Biochemist: The target is a DUF6816 domain-containing protein from Limnothrix, possibly just one domain of it.

Its sequence is: MAWLGWPSVAQAGPLLDRVNAFPYWVTKPPTKPATGDLIYPPWVAGDWQVTSTLLELSAPFAPEIVTPGFESNRSLLGQPVSFAVRFGPQTIAPALSAFPLRKYQPPDRAPIVADRALNGLNIAAAYLGRGAIAGVVADPGNPNEQILKLANQRALVSTVTDRASETPSDRRFLATEVIVQSFQNEGTQQGRSVYANAVETTTDYRRIAPDAIEADQFTAVYLAPRDRYASVTRNRPVALYHYRLTLQAIAPEVNPPP

The starting minibinder, 81 residues long, is: MAKELSDEQLRELLAALQPMLSQMNALMGGPEDPDDAPRIRVFSEDDGSVRLELSNAAGELDEDFDSFEDAIDHLRNPANQ

Predicted starting complex, target first:
């Protein structure tokens, strides 16, 4: 009786429940305000060749409410996009190493974070253009040309506002982030944000071998509060996307230099 | 022609960027400082040409297009991988 009154239940978390409920999401994800970097498990560390494939997209409020350009994204169904990414130890500031108590403290394993600049550049290169140019500096002898470019530009600004993560096992990691995206004027132009939305990205990583990770990535788009349809949708997704990712460890001996 | 991109064009551009942004959002994590958030700049010129630019600590990437529609078609064409 006392030993087997009822079996131990494996912990089910809100993110695991959420991915199992896709595509039937009717609320934003269960998150808290984001602070600091997203911390990944140690087994995510390293350099990976990622292949991302769009498996599914839907617009739950179609045909009445469809984001501009949504239907055009159907051309990406089943089309793999590949890029390299890096996850590594978070950099420790030099001031900590100069601390007066000095270095008798044992080294801790540094948390694993994304190399955001490298990953962002590699992903952008995969989508924006084969052979896209590494940064080109405008003519430094003409500052008025640079000022003119700033006066006529818009910038897409993305801000992570909310985050949650979950580690159901030593081989599975789930994370979700809510990102506000807006086009904003830059330079000397006077004005406010032109357009904004919120996007959820929920990713379910599974370690399938020491050198292989599979993931499912779910993207949901939410209308901005000022959108004419915001009161109708009430924080429900207006577009949903499902990507399958494979991450394979990069081995320099297998890929000789060009 | 010499006009700024309309709100409708910016919404269409955002949708065309969404596959790229989905990967960035998943694989970059969030910045510690909101002022360090990645920026994608769009420049429009009097002749109708458009430039998309990303710059960060790792470098700069930009691409010129003869028109806004060419930029959208580029982002939506699977052969651009």
């Amino acid at each position: 009786m006392a030993w087997l009154g009822w079996p131990s239940v494996a912990q089910a978390g809100p993110l695991l429940d959420r991915v199992n409920a896709f595509p039937y999401w009717v609320t934003k994800p269960p998150t808290k305000p984001a602070t600091g970097d997203l911390i990944y498990p140690p087994w995510v560390a390293g350099d990976w060749q990622v292949t991302s494939t769009l498996l599914e997209l839907s617009a739950p409020f179609a045909p009445e409410i469809v984001t501009p350009g949504f239907e055009s994204n159907r051309s990406l169904l089943g089309q793999p996009v590949s890029f390299a990414v890096r996850f590594g130890p978070q950099t420790i500031a030099p001031a900590l190493s100069a601390f007066p108590l000095r270095k008798y403290q044992p080294p801790d394993r540094a948390p694993i974070v994304a190399d955001r600049a490298l990953n962002g550049l590699n992903i952008a290169a995969a989508y924006l253009g084969r052979g896209a140019i590494a940064g080109v500096v405008a003519d430094p002898g003409n500052p008025n040309e640079q000022i003119l470019k700033l006066a006529n530009q818009r910038a897409l600004v993305s801000t992570v506002t909310d985050r949650a993560s979950e580690t159901p096992s030593d081989r599975r990691f789930l994370a979700t982030e809510v990102i506000v995206q807006s086009f904003q004027n830059e330079g000397t132009q006077q004005g406010r944000s032109v357009y904004a939305n919120a996007v959820e990205t929920t990713t379910d990583y599974r370690r399938i071998a020491p050198d292989a990770i599979e993931a499912d990535q779910f993207t949901a788009v939410y209308l901005a509060p000022r959108d004419r349809y915001a009161s109708v949708t009430r924080n429900r997704p207006v577009a949903l996307y499902h990507y399958r990712l494979t991450l394979q460890a990069i081995a320099p001996e297998v890929n000789p230099p060009p | 022609m010499a006009k700024e991109l309309s709100d409708e064009q910016l919404r269409e551009l955002l949708a065309a960027l969404q596959p790229m942004l989905s990967q960035m959002n998943a694989l970059m994590g969030g910045p510690e400082d909101p002022d360090d958030a990645p920026r994608i700049r769009v420049f429009s010129e009097d002749d109708g040409s458009v430039r998309l630019e990303l710059s960060n600590a790792a470098g700069e990437l930009d691409e010129d297009f003869d028109s806004f529609e060419d930029a959208i078609d580029h982002l939506r064409n699977p052969a651009n991988q």

What is the site like?

Structural biologist: It spans target helices and strands, mixing hydrophobic and polar side chains. The binder's first helix lies against both, and its first strand pairs with a target strand. Every structure and binding effect I describe is computed, not measured.

Biochemist: Each candidate faces the incumbent, the best design so far. Binder Leu10, in the first helix, rests against target Phe183. How would you describe the impact of p.Leu10Lys on binding?

Structural biologist: Negative, the predictions say. Lysine still reaches Phe183 but sits near target Arg154, so charge repulsion is a likely cause.

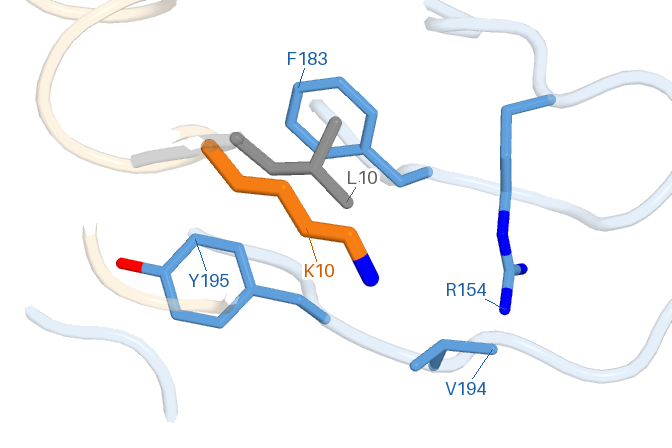
The p.Leu10Lys swap near target Arg154 and Phe183, with the old side chain gray, the new one orange and target residues blue. Only one of the repeated predictions is pictured each time, with dashes for its possible hydrogen bonds; the discussion ignores those that don't recur across predictions.

Biochemist: Binder Gly30, in a loop, makes a backbone hydrogen bond to target Glu177. Is p.Gly30Ala an upgrade?

Structural biologist: No, it's predicted to be a sideways move, so glycine stays. Alanine's backbone bonds to target Arg116 instead, and the residue touches target Val160, perhaps an even trade.

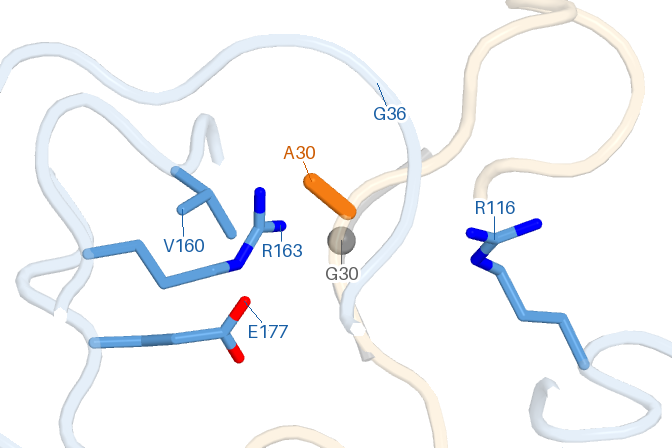
The p.Gly30Ala swap with target Arg116, Val160 and Glu177.

Biochemist: Binder Glu63, on the third strand, only grazes target Leu128. I need a binder at least as good as the incumbent. Does p.Glu63Arg clear that bar?

Structural biologist: Yes, and by a wide predicted margin, becoming the incumbent. Arginine lies against Leu128 and hydrogen-bonds to its backbone. The long side chain probably supplies both nonpolar contact and a donor that glutamate lacks.

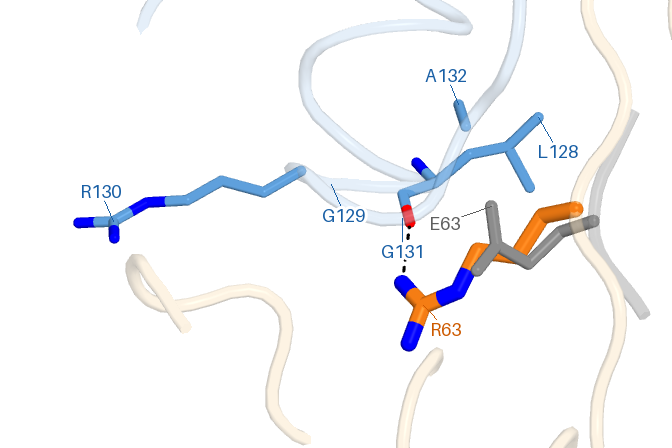
The p.Glu63Arg swap beside target Leu128 through Ala132.

Biochemist: Binder Leu52, on the second strand, also contacts target Leu128. Does the p.Leu52Thr candidate bind more tightly or more loosely?

Structural biologist: Far more loosely, by prediction. No reliable bound arrangement emerges, so I can't describe new contacts. Threonine may be too short and polar to replace leucine's hydrophobic packing.

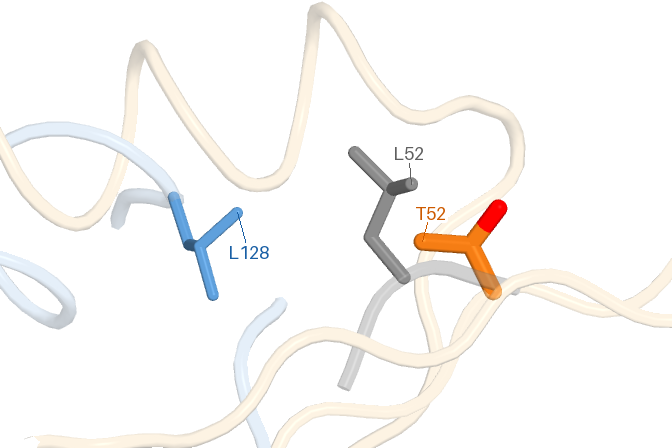
The p.Leu52Thr swap overlaid on the earlier design's pose, beside target Leu128.

Biochemist: The backbone of binder loop residue Gly29 bonds to target Arg116. What happens to affinity with p.Gly29Tyr?

Structural biologist: Predicted affinity falls. Tyrosine hydrogen-bonds to target Ser158 and touches target Val160 and Ile179, but the Arg116 bond goes, as does binder Gly30's bond to target Glu177. Fitting the ring may distort a loop that relies on glycine's flexibility.

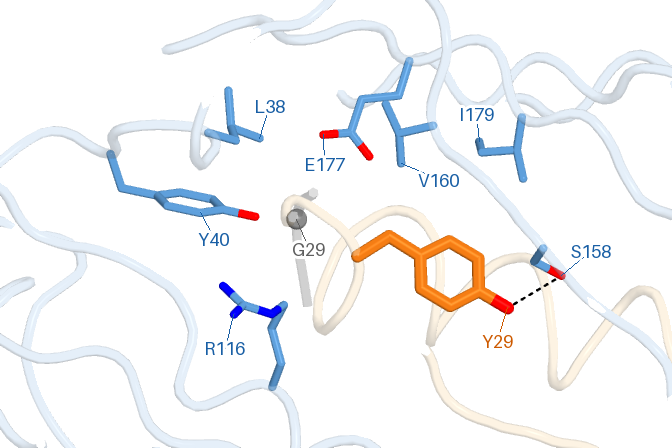
The p.Gly29Tyr swap among target Arg116, Ser158, Val160 and Ile179.

Biochemist: Binder Leu17, in the first helix, just brushes target Leu156. What is the impact of p.Leu17Ile?

Structural biologist: Negative, as modelled. Isoleucine makes the same faint contact, so the contacts offer little explanation. Its branching near the backbone may suit a helix less well.

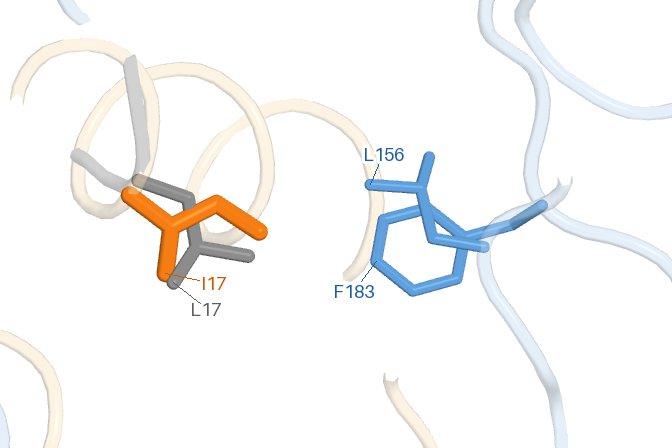
The p.Leu17Ile swap near target Leu156 and Phe183.

Biochemist: Binder Asp62, on the third strand, touches target Val136. Is p.Asp62Ser an upgrade over the incumbent?

Structural biologist: Yes, a predicted upgrade, carried forward with Arg63. Ser62 makes a backbone-to-backbone hydrogen bond with target Ile133. Since that bond doesn't involve the hydroxyl, I infer that a smaller, uncharged residue lets the strand settle against the target's loop.

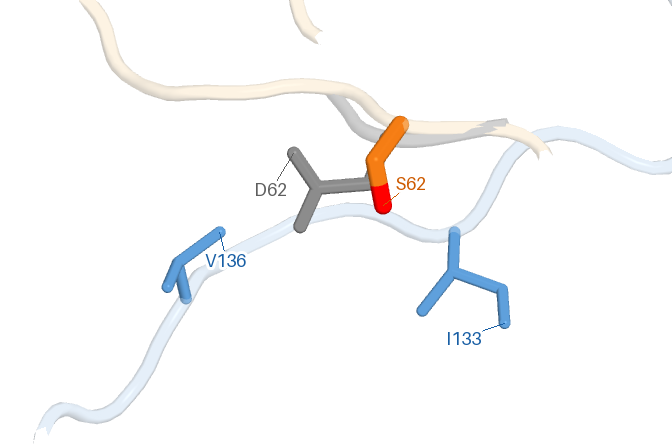
The p.Asp62Ser swap with target Ile133 and Val136.

Biochemist: Binder Ala16, in the first helix, scarcely reaches target Asn73. Does p.Ala16Ser at least match the incumbent?

Structural biologist: No, it's predicted to fall short. Serine hardly touches Asn73 either, so that contact doesn't account for it. Alanine's stronger preference for helices might.

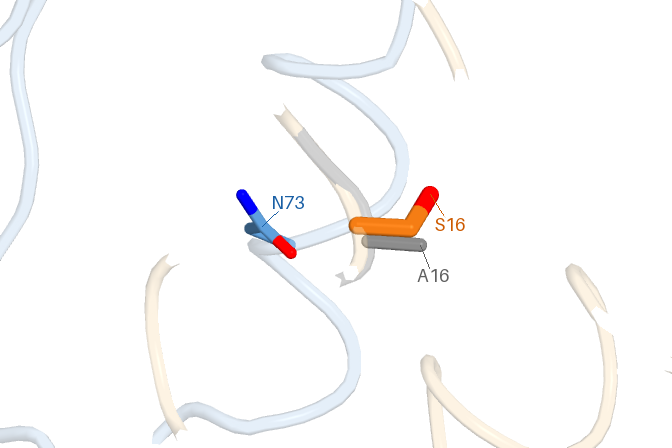
The p.Ala16Ser swap beside target Asn73.

Biochemist: In the same helix, binder Glu12 skims target Pro68 and Gly69. Does p.Glu12Gln tighten or loosen binding?

Structural biologist: Neither; it's expected to bind about as well, and isn't kept. Glutamine only skims Pro68, suggesting that this peripheral charge matters little.

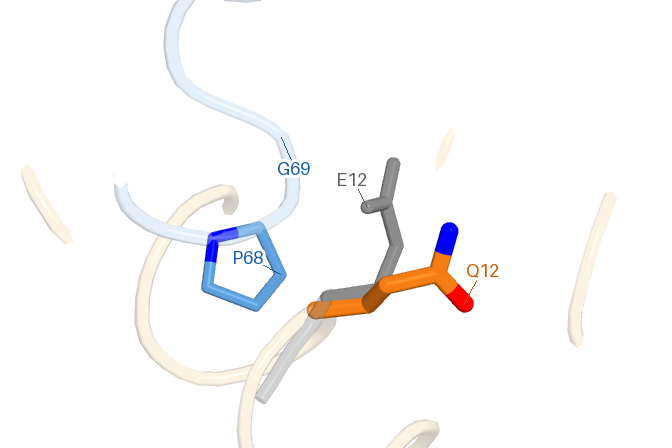
The p.Glu12Gln swap near target Pro68 and Gly69.

Biochemist: Nearby, binder Leu14 nestles against target Leu156 and Tyr195. What happens to affinity when p.Leu14Arg is introduced?

Structural biologist: Computed affinity holds steady, and the incumbent stays. Arginine gives up that packing and hydrogen-bonds to target Asn197, which may compensate.

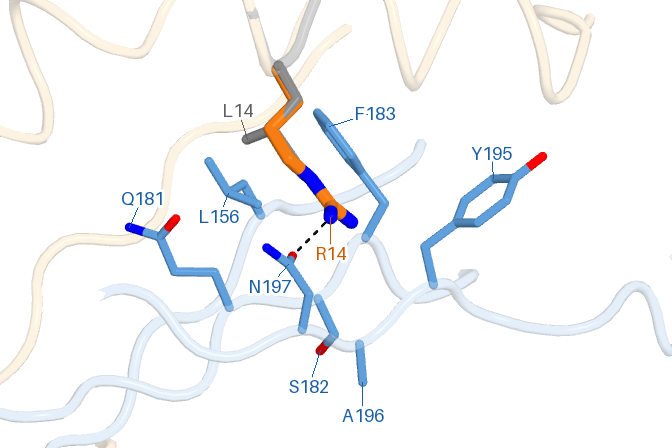
The p.Leu14Arg swap among target Leu156, Tyr195 and Asn197.

Biochemist: One helical turn back, binder Arg11 lies against target Pro68 and Tyr195. How would you describe the impact of p.Arg11Lys?

Structural biologist: Negligible, by prediction, so arginine remains. Lysine keeps both contacts, presumably because it is also long and positively charged.

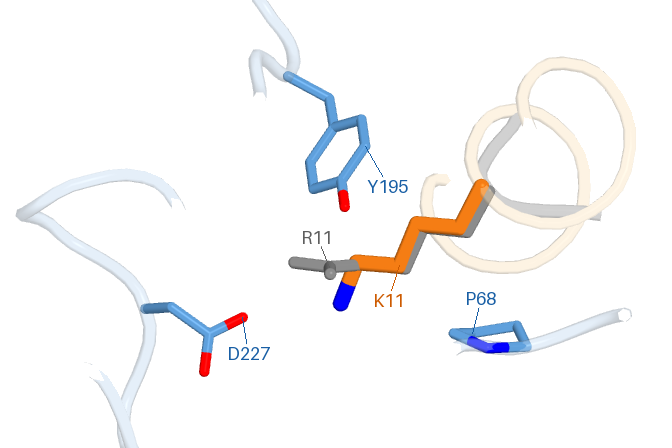
The p.Arg11Lys swap with target Pro68, Tyr195 and Asp227.

Biochemist: Further along that helix, binder Ser22 hydrogen-bonds to target Thr219, touches target Tyr243 and bonds through its backbone to target Gln217. Is p.Ser22Ile an upgrade?

Structural biologist: No, it's a predicted downgrade. Isoleucine presses against target Thr219, Tyr241 and Tyr243, but both hydrogen bonds vanish, along with binder Ala15's backbone bond to target Asn73. Despite its aromatic neighbors, this spot seems to prefer a small hydroxyl-bearing residue to hydrophobic bulk.

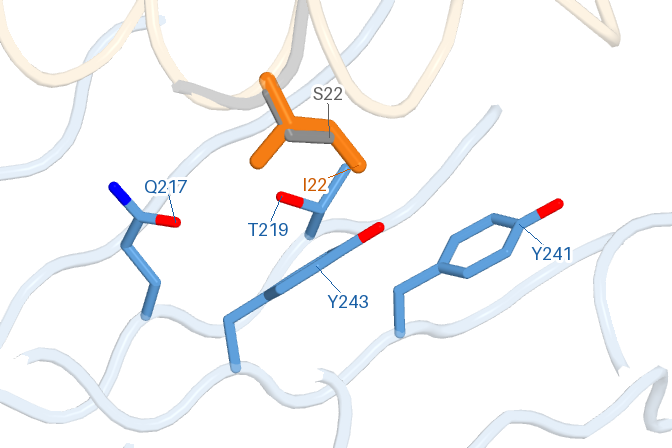
The p.Ser22Ile swap among target Gln217, Thr219, Tyr241 and Tyr243.

Biochemist: With Ser62 now in the binder, its Leu52 still rests on target Leu128. Is p.Leu52Thr at least as good as the incumbent in this background?

Structural biologist: No, it falls far short in the predictions, again without a dependable placement on the target. Ser62 apparently cannot make up for losing this leucine, which may support the binder's own fold as well as the interface.

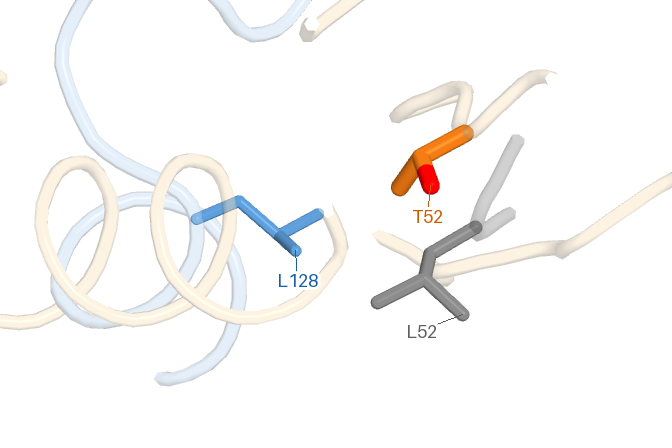
The p.Leu52Thr swap superimposed on the earlier design's pose, near target Leu128.

Biochemist: Binder Ala2, in the N-terminal loop, has only glancing contact with target Asn152. Does the p.Ala2Glu candidate bind more tightly or more loosely?

Structural biologist: Neither; modelled binding is about the same, so alanine stays. Glutamate finds no lasting partner on the target and probably faces solvent.

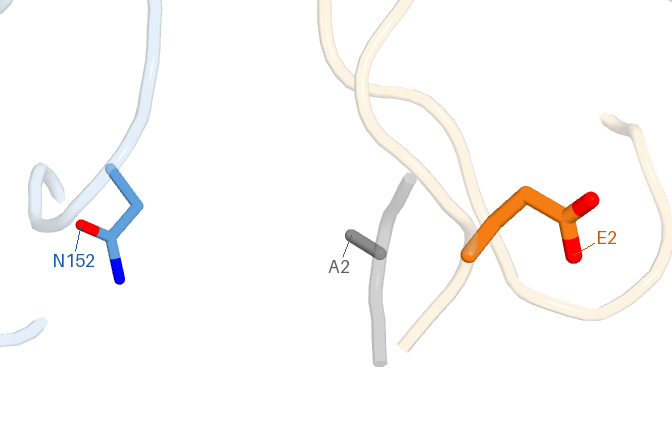
The p.Ala2Glu swap near target Asn152.

Biochemist: Binder loop residue Glu32 touches target Ala34, Thr35 and Gly36, bonds to the backbones of the latter two, and forms a salt bridge with target Arg163. What does p.Glu32Ala do to affinity?

Structural biologist: Predicted affinity holds steady, leaving the incumbent in place, although alanine merely brushes Thr35 and Gly36. Glutamate's contacts come and go between candidates, so they may be too transient to contribute much.

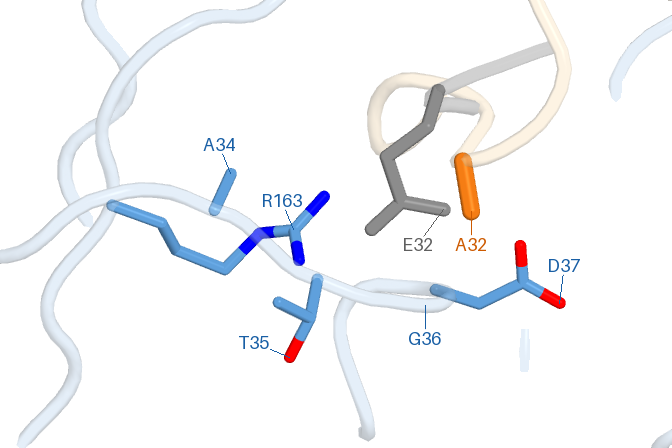
The p.Glu32Ala swap with target Ala34, Thr35, Gly36 and Arg163.

Biochemist: Binder Asn25, in the first helix, sits against target Ile179 and Thr201. What impact does p.Asn25Lys have?

Structural biologist: Strongly negative, the predictions say. Lysine touches the same residues, so lost contacts don't explain it. Plausibly, a longer, charged side chain is costly to bury against this uncharged patch of sheet.

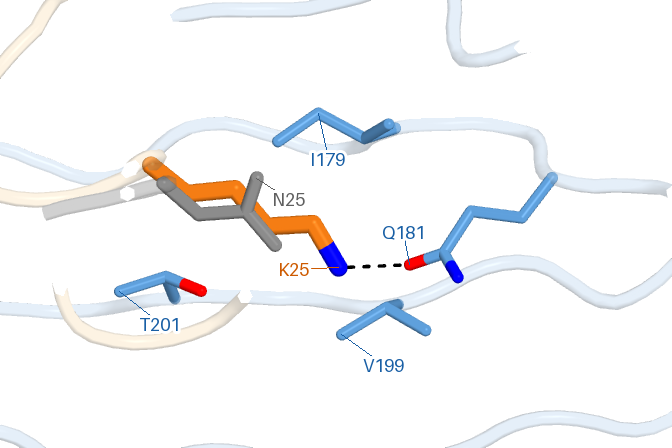
The p.Asn25Lys swap among target Ile179, Gln181, Val199 and Thr201.

Biochemist: Binder Arg76, in the second helix, touches target Gly69 and Ser72 and hydrogen-bonds with the target's Asn73, Ser75 and Gly69 backbone. Is p.Arg76Asn an upgrade?

Structural biologist: Yes, it's a computed upgrade and becomes the incumbent. Asparagine lets go of Gly69 but keeps the other contacts, while binder Gln18 gains a bond to target Gln181. That bond also appears in candidates that don't improve, so a likelier reason is that a short, neutral amide holds these partners with less flexibility to lose.

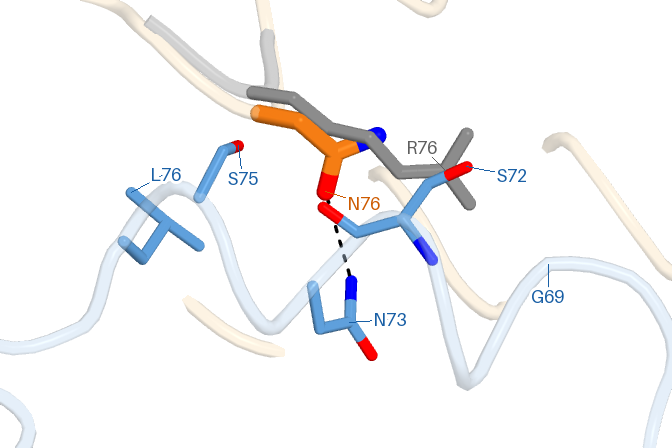
The p.Arg76Asn swap with target Gly69, Ser72, Asn73 and Ser75.

Biochemist: Which design is best overall?

Structural biologist: The one carrying p.Glu63Arg, p.Asp62Ser and p.Arg76Asn. It is predicted to bind far better than the start, with a confidently modelled interface.

Its sequence is: MAKELSDEQLRELLAALQPMLSQMNALMGGPEDPDDAPRIRVFSEDDGSVRLELSNAAGELSRDFDSFEDAIDHLNNPANQ

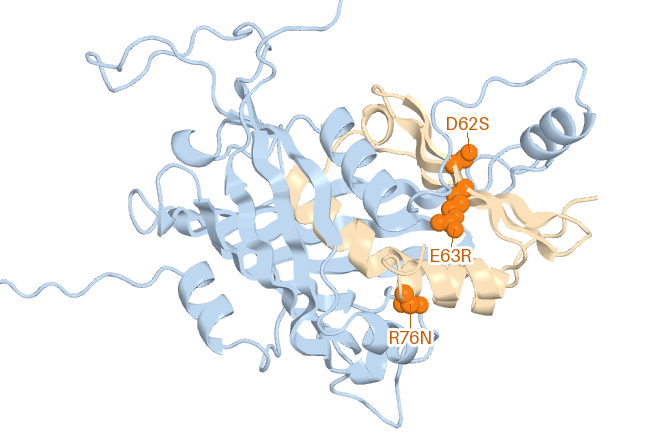
The whole final complex, target pale blue and binder pale orange, with side chains that differ from the start as orange spheres.

Biochemist: So what does this target want from a binder?

Structural biologist: The predictions favor a helix that combines hydrophobic packing with well-placed polar groups. Binder Met20, Met24 and Leu27 cover the target helix around Ile123 and Ala124, while binder Ile40 and Val42 pair backbones with target Leu156 and Arg154, though no swap tests those positions.

Among the binder positions tested, they favor a hydrophobic leucine at 52 and a long hydrogen-bond donor, arginine, at 63, both against target Leu128. They also favor compact, neutral polar residues: serine at 22 and 62, and asparagine at 25 and 76. Positions 2, 11, 12, 14, 30 and 32 tolerate the swaps tried, without benefit.

They argue most strongly against threonine at 52 and lysine at 25, and also against lysine at 10, bulk at 22 or 29, and poorer helix formers at 16 and 17. Extra contact alone isn't favored here when it comes at the expense of existing hydrogen bonds.